# Mutating a minibinder against a Sphingomonas DUF3828 domain-containing protein

Target sequence: MRWRAASLLVAAGWLWAGVAPAAQQSAEDYVLSIYEVLPDSDWTKLHYAPKLDVLIRRDQACAKATRAICRLDFDPLCGCQDFAGDYRLESIRSLSATRVEVVIDNGGRQVITIDLEPLGARWAIADIHHKDVPSLVALLSRDVSKE

Starting binder: DEEIRRMFEEALEKMSSPLQYALFKFLRKVLKKGPEKFARLAAEHLEEVEREFDEESVELMKEVLEKAAGFKREELRTLLRIVREKHKRKVRQR

Modelled complex:
């Protein structure tokens, strides 16, 4: 009887279970987890890649300092001001391993593309794209006269 | 839409750009939390406005909040669009 081989497999299994890298969850499944609960979420507290995080914080600081809209005046996950109670997640599909297309209906159809990058053991949002904002990174990178 | 614009036009024009921005943020919060929470959120908002703005600004905000009391979601969205429009215009002027 070869119990020693089974014991080694259990130990190896335990070590792999103790590390849960971003590859254990696909980018598509990660984005799905955000959009399933989008109306109840705070988009400012989502996990952003370092470049986008700095840009979001800069725009927030600008708005606070000037007491005015600087760059972003809507929820970038939906391109909207609020949810009408008839929010529906219509579809989600991978465009690549790190790029996900989301279609929602929130008083109209919205097509949103999410760029992701791995950051530690989790996915992080690197950019967001939709028809009114071709790149959230680009929007937040603009110079505004008040800064 | 035209009726709501008429109801608020004078008060919104009198508001400073920072006060318009404060109102804009309040309306987004109400839409997110739900119109049924308007009275509680308005009271909290007025306390914040009293700390940051002069008495004239507080009276303008009170006027707007009293007029908007009881608005349904669609009416609040219309007011939000009008406030956003006027705020962006005023920011560009100075």
């Amino acid at each position: 009887m070869r119990w020693r081989a089974a014991s080694l497999l259990v130990a190896a299994g335990w070590l792999w279970a103790g590390v849960a890298p971003a590859a254990q969850q696909s980018a598509e499944d990660y984005v799905l987890s955000i959009y399933e609960v989008l109306p109840d979420s705070d988009w400012t507290k989502l996990h952003y890649a370092p470049k986008l995080d700095v840009l979001i914080r800069r725009d927030q600081a600008c708005a606070k300092a000037t007491r005015a809209i600087c760059r972003l005046d809507f929820d970038p996950l939906c391109g909207c001001q609020d949810f009408a109670g008839d929010y529906r997640l219509e579809s989600i599909r991978s465009l690549s391993a790190t790029r996900v297309e989301v279609v929602i209906d929130n008083g109209g159809r919205q097509v949103i593309t999410i760029d992701l990058e791995p950051l530690g053991a989790r996915w992080a949002i690197a950019d967001i794209h939709h028809k009114d904002v071709p790149s959230l990174v680009a929007l937040l990178s603009r110079d505004v006269s008040k800064e | 839409d035209e009726e709501i614009r008429r109801m608020f036009e004078e008060a919104l024009e009198k508001m400073s750009s920072p006060l318009q921005y404060a109102l804009f943020k309040f309306l987004r919060k109400v839409l997110k939390k739900g119109p049924e929470k308007f009275a509680r959120l308005a009271a909290e908002h007025l306390e914040e406005v009293e700390r940051e703005f002069d008495e004239e600004s507080v009276e303008l905000m009170k006027e707007v909040l009293e007029k908007a009391a009881g608005f349904k979601r669609e009416e609040l969205r219309t007011l939000l669009r009008i406030v956003r429009e006027k705020h962006k215009r005023k920011v560009r002027q100075r």

All structures and binding outcomes here come from computational prediction, not from measurement.

## F24L, L31W, H87F

Q: Binder F24 rests against target I69 and D73, and binder L31 against target D82. Binder H87 touches target A68 and I69, hydrogen-bonding to the latter's backbone. What do F24L, L31W and H87F do?

A: Predicted binding is greatly reduced, with no reliable pose, so the starting design remains the incumbent. Phenylalanine cannot make histidine's hydrogen bond, which may contribute.

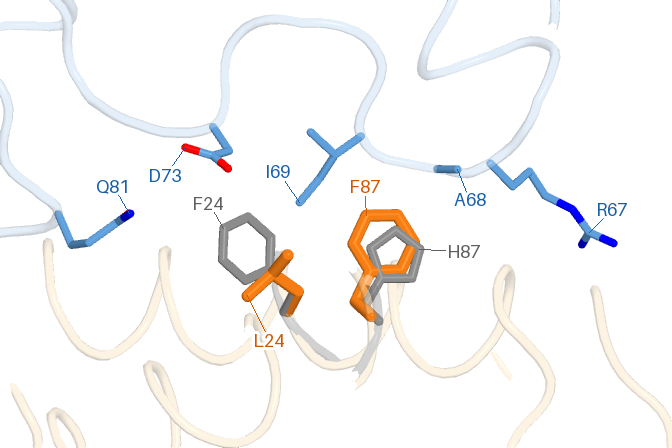
H87F and F24L overlaid on the incumbent's pose, with old side chains gray, new ones orange, and target residues, including I69 and D73, blue. Each close-up shows one of several predicted models, with close polar atoms joined by dashes; the description keeps to bonds found in a majority of the models.

## K32L, E52V, L80I

Q: In the binder, K32 hydrogen-bonds to the backbone of target S41, E52 grazes target R67, and L80 lies against target Q81. How does a K32L, E52V, L80I mutant fare?

A: Its predicted binding is sharply reduced, and its placement is uncertain. Removing two charged side chains may cost polar interactions.

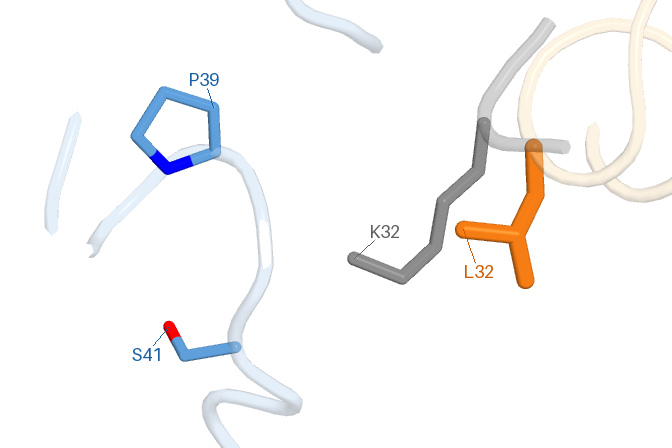
K32L near target P39 and S41.

## Y21W, R28E, L31R

Q: Binder Y21 covers target R67, A68 and I69, while R28 hydrogen-bonds to target Q81 and L31 meets target D82. What follows from Y21W, R28E and L31R?

A: A large reduction in predicted binding follows, without a dependable pose. Tryptophan may crowd the target loop, or glutamate may be repelled by nearby aspartates.

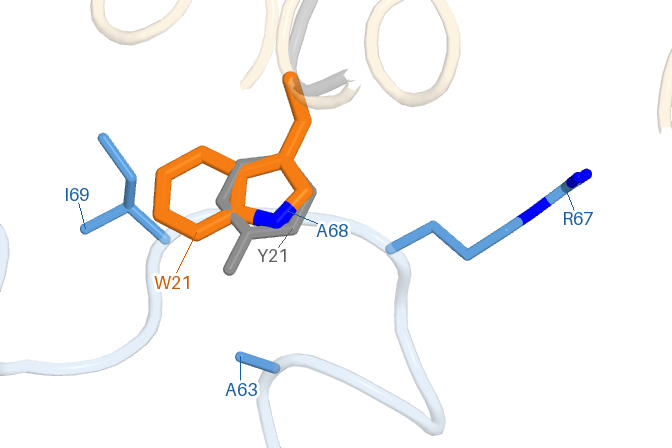
Y21W overlaid on the incumbent's pose beside target R67, A68 and I69.

## R28S

Q: Binder R28 reaches from helix 2 to hydrogen-bond with target Q81. What does R28S do alone?

A: Predicted binding is reduced. Serine only brushes Q81, probably because it is too short to bridge the gap.

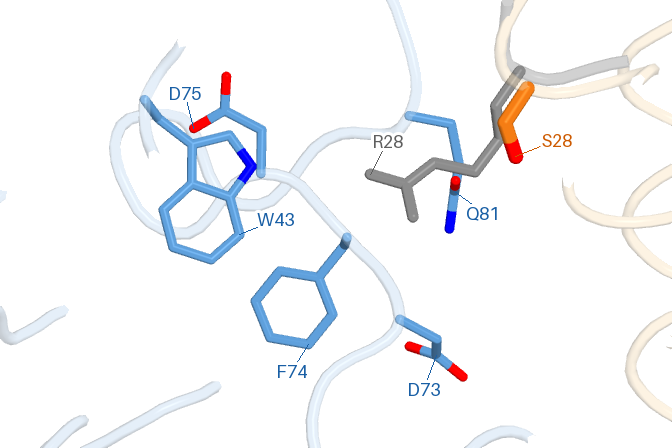
R28S with target W43, D73, D75 and Q81.

## S17A, R77Y, R84K

Q: Binder S17 skims target R67. R77 forms a salt bridge with target D82 and touches A84, while binder R84 pairs with target D73. What about S17A, R77Y and R84K?

A: Predicted binding is much reduced, and no trustworthy complex emerges. Lysine keeps its position's charge but tyrosine does not, making the D82 bridge a plausible loss.

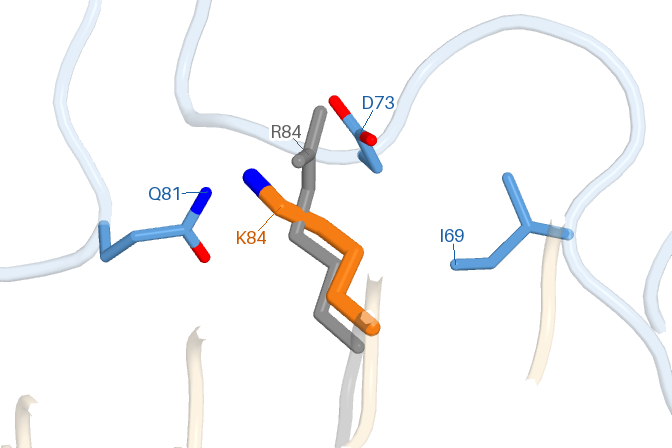
R84K beside target I69, D73 and Q81.

## F53E, L80H

Q: F53, in a binder loop, leans on target R67, and L80 on target Q81. What happens with F53E and L80H?

A: The pair reduces predicted binding. E53 gains a salt bridge to R67 and H80 still contacts Q81, but binder R28 loses its Q81 hydrogen bond and binder R73 its bridge to target D82. Those losses may outweigh the gain.

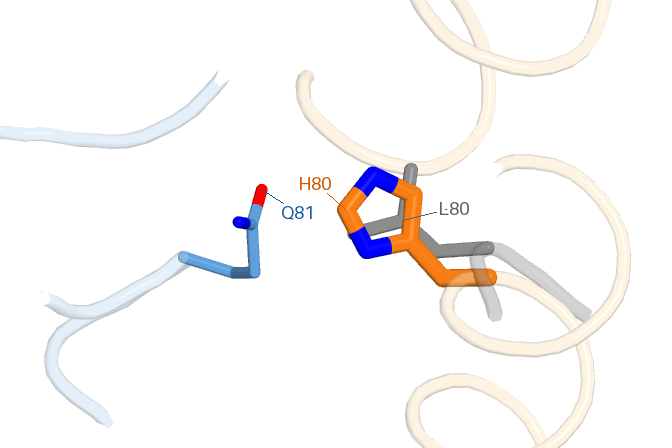
L80H next to target Q81.

## Y21S, R77Y

Q: Y21S replaces the binder ring lying across target R67, A68 and I69, and R77Y replaces a charged partner of target D82. What is the result?

A: Predicted binding is heavily reduced, leaving no credible pose to inspect. Lost ring packing, lost charge pairing or both could be responsible.

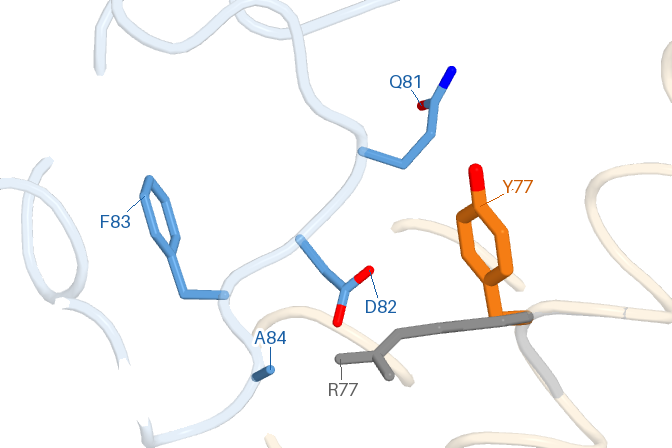
R77Y overlaid on the incumbent's pose near target D82 and A84.

## Y21W, E52I

Q: Binder Y21 sits on target R67, A68 and I69, while E52 hardly reaches R67. How do Y21W and E52I perform?

A: They greatly reduce predicted binding, and the new contacts are uncertain. The larger ring may fit poorly, and isoleucine removes a negative charge near R67.

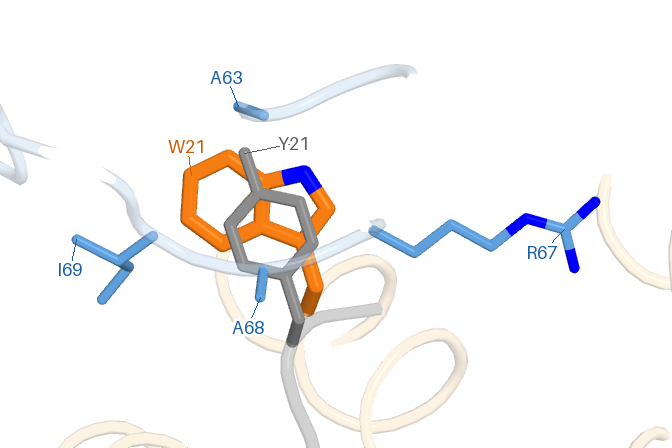
Y21W with target A63, R67, A68 and I69.

## P18E

Q: Binder P18, in helix 2, rests on target R67. What does P18E change?

A: Predicted binding is improved, and this mutant replaces the starting design as the incumbent. E18 still lies against R67, while binder E52 gains a salt bridge to it. Replacing the rigid proline with an acid may help that arginine settle among complementary charges.

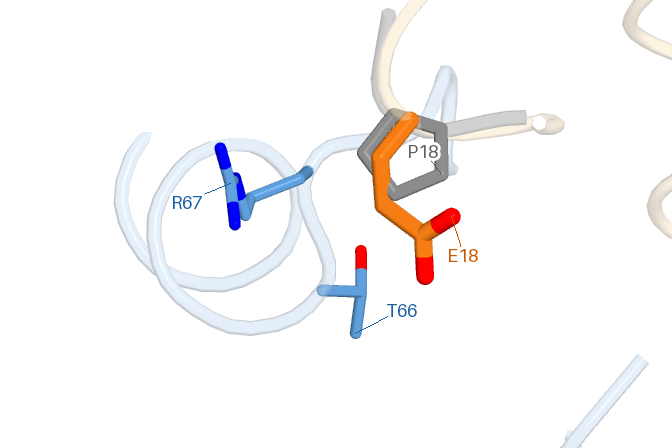
P18E beside target T66 and R67.

## R73L, R84H

Q: Binder R73 bridges to target D82, hydrogen-bonds to the F83 backbone and touches A84. Binder R84 bridges to target D73. What comes of R73L and R84H?

A: Predicted binding is strongly reduced. L73 keeps only the A84 contact, and H84 touches and hydrogen-bonds to D73. Binder F24 also loses its packing against target D73, and binder K88 against target I69. Leucine's inability to make polar contacts is a likely contributor.

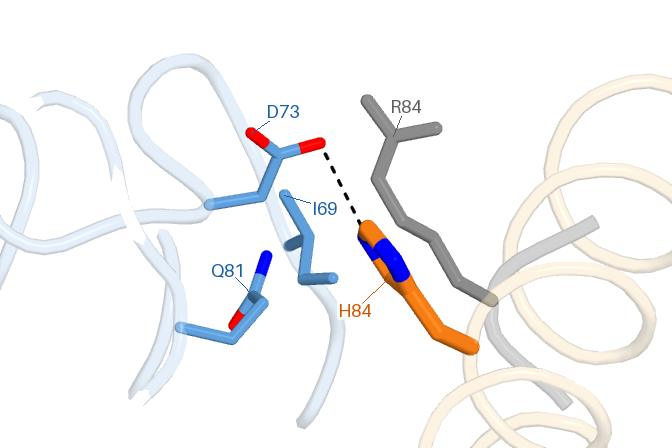
R84H with target I69, D73 and Q81.

## T78V, Q93E

Q: Neither T78 nor Q93, in binder helix 5, consistently touches the target. What do T78V and Q93E do?

A: They improve predicted binding and join P18E in the incumbent. Neither new residue makes a lasting target contact, so the contacts do not explain the gain.

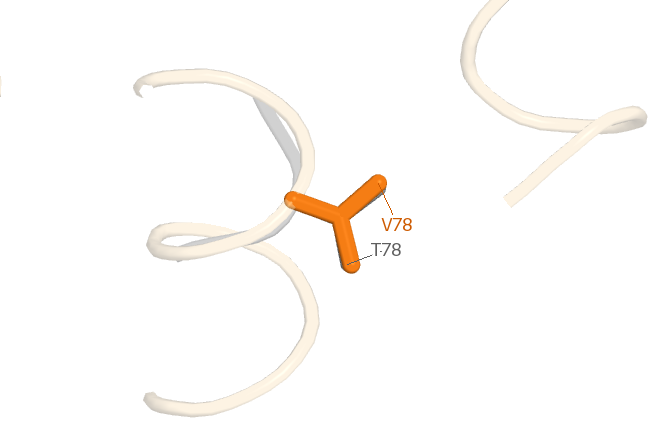
T78V, with no target residue close enough to draw.

## F24Y, H87Y, K88R

Q: Binder F24, H87 and K88 all touch target I69. H87 also hydrogen-bonds to its backbone, while F24 contacts target D73 and K88 bridges to it. How do F24Y, H87Y and K88R fare?

A: Predicted binding is reduced by a wide margin, and the binder cannot be placed reliably. All three side chains grow, possibly overcrowding I69.

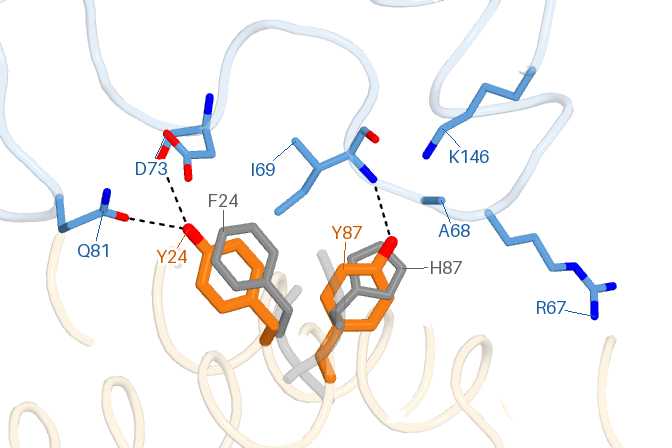
H87Y and F24Y near target A68, I69 and D73.

## Y21W, R28K, R77L

Q: Binder Y21 covers the target's R67 loop, R28 hydrogen-bonds to target Q81, and R77 pairs with target D82. What about Y21W, R28K and R77L?

A: The reduction in predicted binding is large, with no convincing pose. Every mutant changing Y21 or R77 fares this way, suggesting both matter, though neither is changed alone.

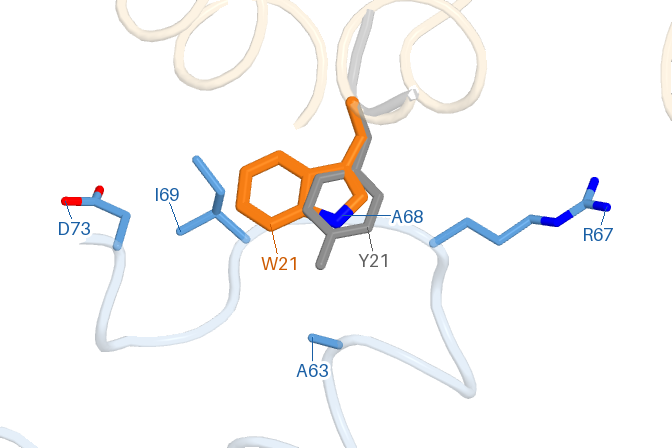
Y21W overlaid on the incumbent's pose near target R67, A68, I69 and D73.

## K88R

Q: Binder K88 lies along target I69 and forms a salt bridge with D73. What does K88R do by itself?

A: It reduces predicted binding. Arginine keeps the bridge but loses the I69 contact, suggesting that shape matters here alongside charge.

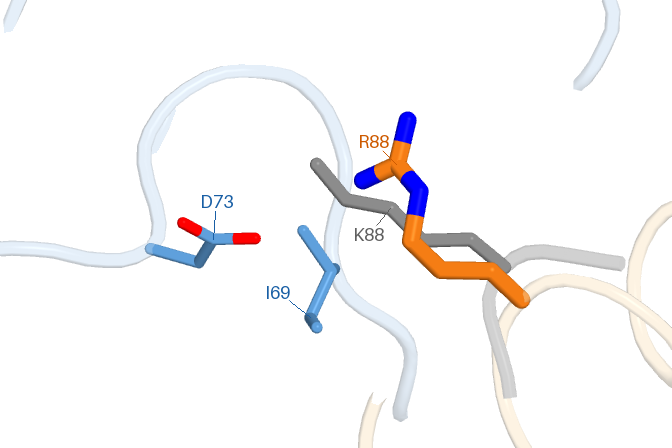
K88R beside target I69 and D73.

## S17Q, R84Q, K86V

Q: Binder S17 grazes target R67, R84 bridges to target D73, and K86 has no regular target partner. What happens with S17Q, R84Q and K86V?

A: Predicted binding is improved, and all three enter the incumbent. Q17 hydrogen-bonds to the backbone of target T66 and touches A68, while Q84 hydrogen-bonds to both the backbone and side chain of target D73. V86 makes no steady contact, and binder R28 loses its bond to target Q81. The glutamine amides plausibly suit these exposed polar groups, but no single mutation can be credited.

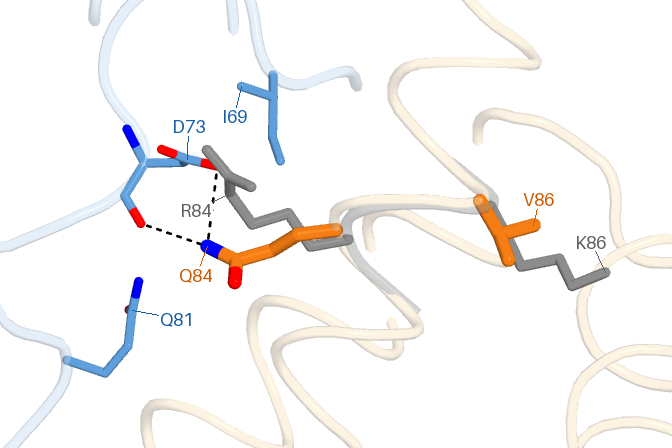
R84Q and K86V with target I69, D73 and Q81.

## What this target wants

The best design carries S17Q, P18E, T78V, R84Q, K86V and Q93E. Its interface is confidently modelled, and its predicted binding is greatly improved over the start.

Final binder: DEEIRRMFEEALEKMSQELQYALFKFLRKVLKKGPEKFARLAAEHLEEVEREFDEESVELMKEVLEKAAGFKREELRVLLRIVQEVHKRKVRER

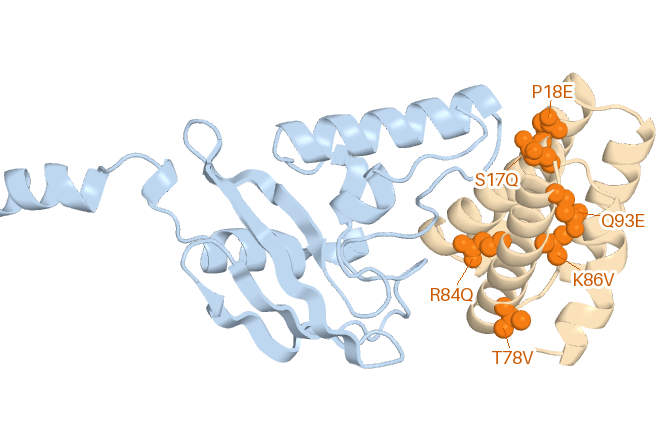
The final complex, with the target pale blue, the binder pale orange and the mutated side chains as orange spheres.

Around target T66 to I69, the predictions favor acidic binder residues E18 and E52 beside R67, rings at binder Y21, F24 and H87, and hydrogen bonds from binder Q17 and H87 to the target backbone. At target D73, they favor lysine at binder position 88 and accept a neutral glutamine at 84. Around target Q81 and D82, they favor salt bridges from binder R73 and R77, with nonpolar packing from L31 and L80.

The predictions argue against R28S and K88R, each tested alone. With less certainty, because the mutations come in groups, they also disfavor enlarging the rings around target I69 or removing either arginine that pairs with target D82.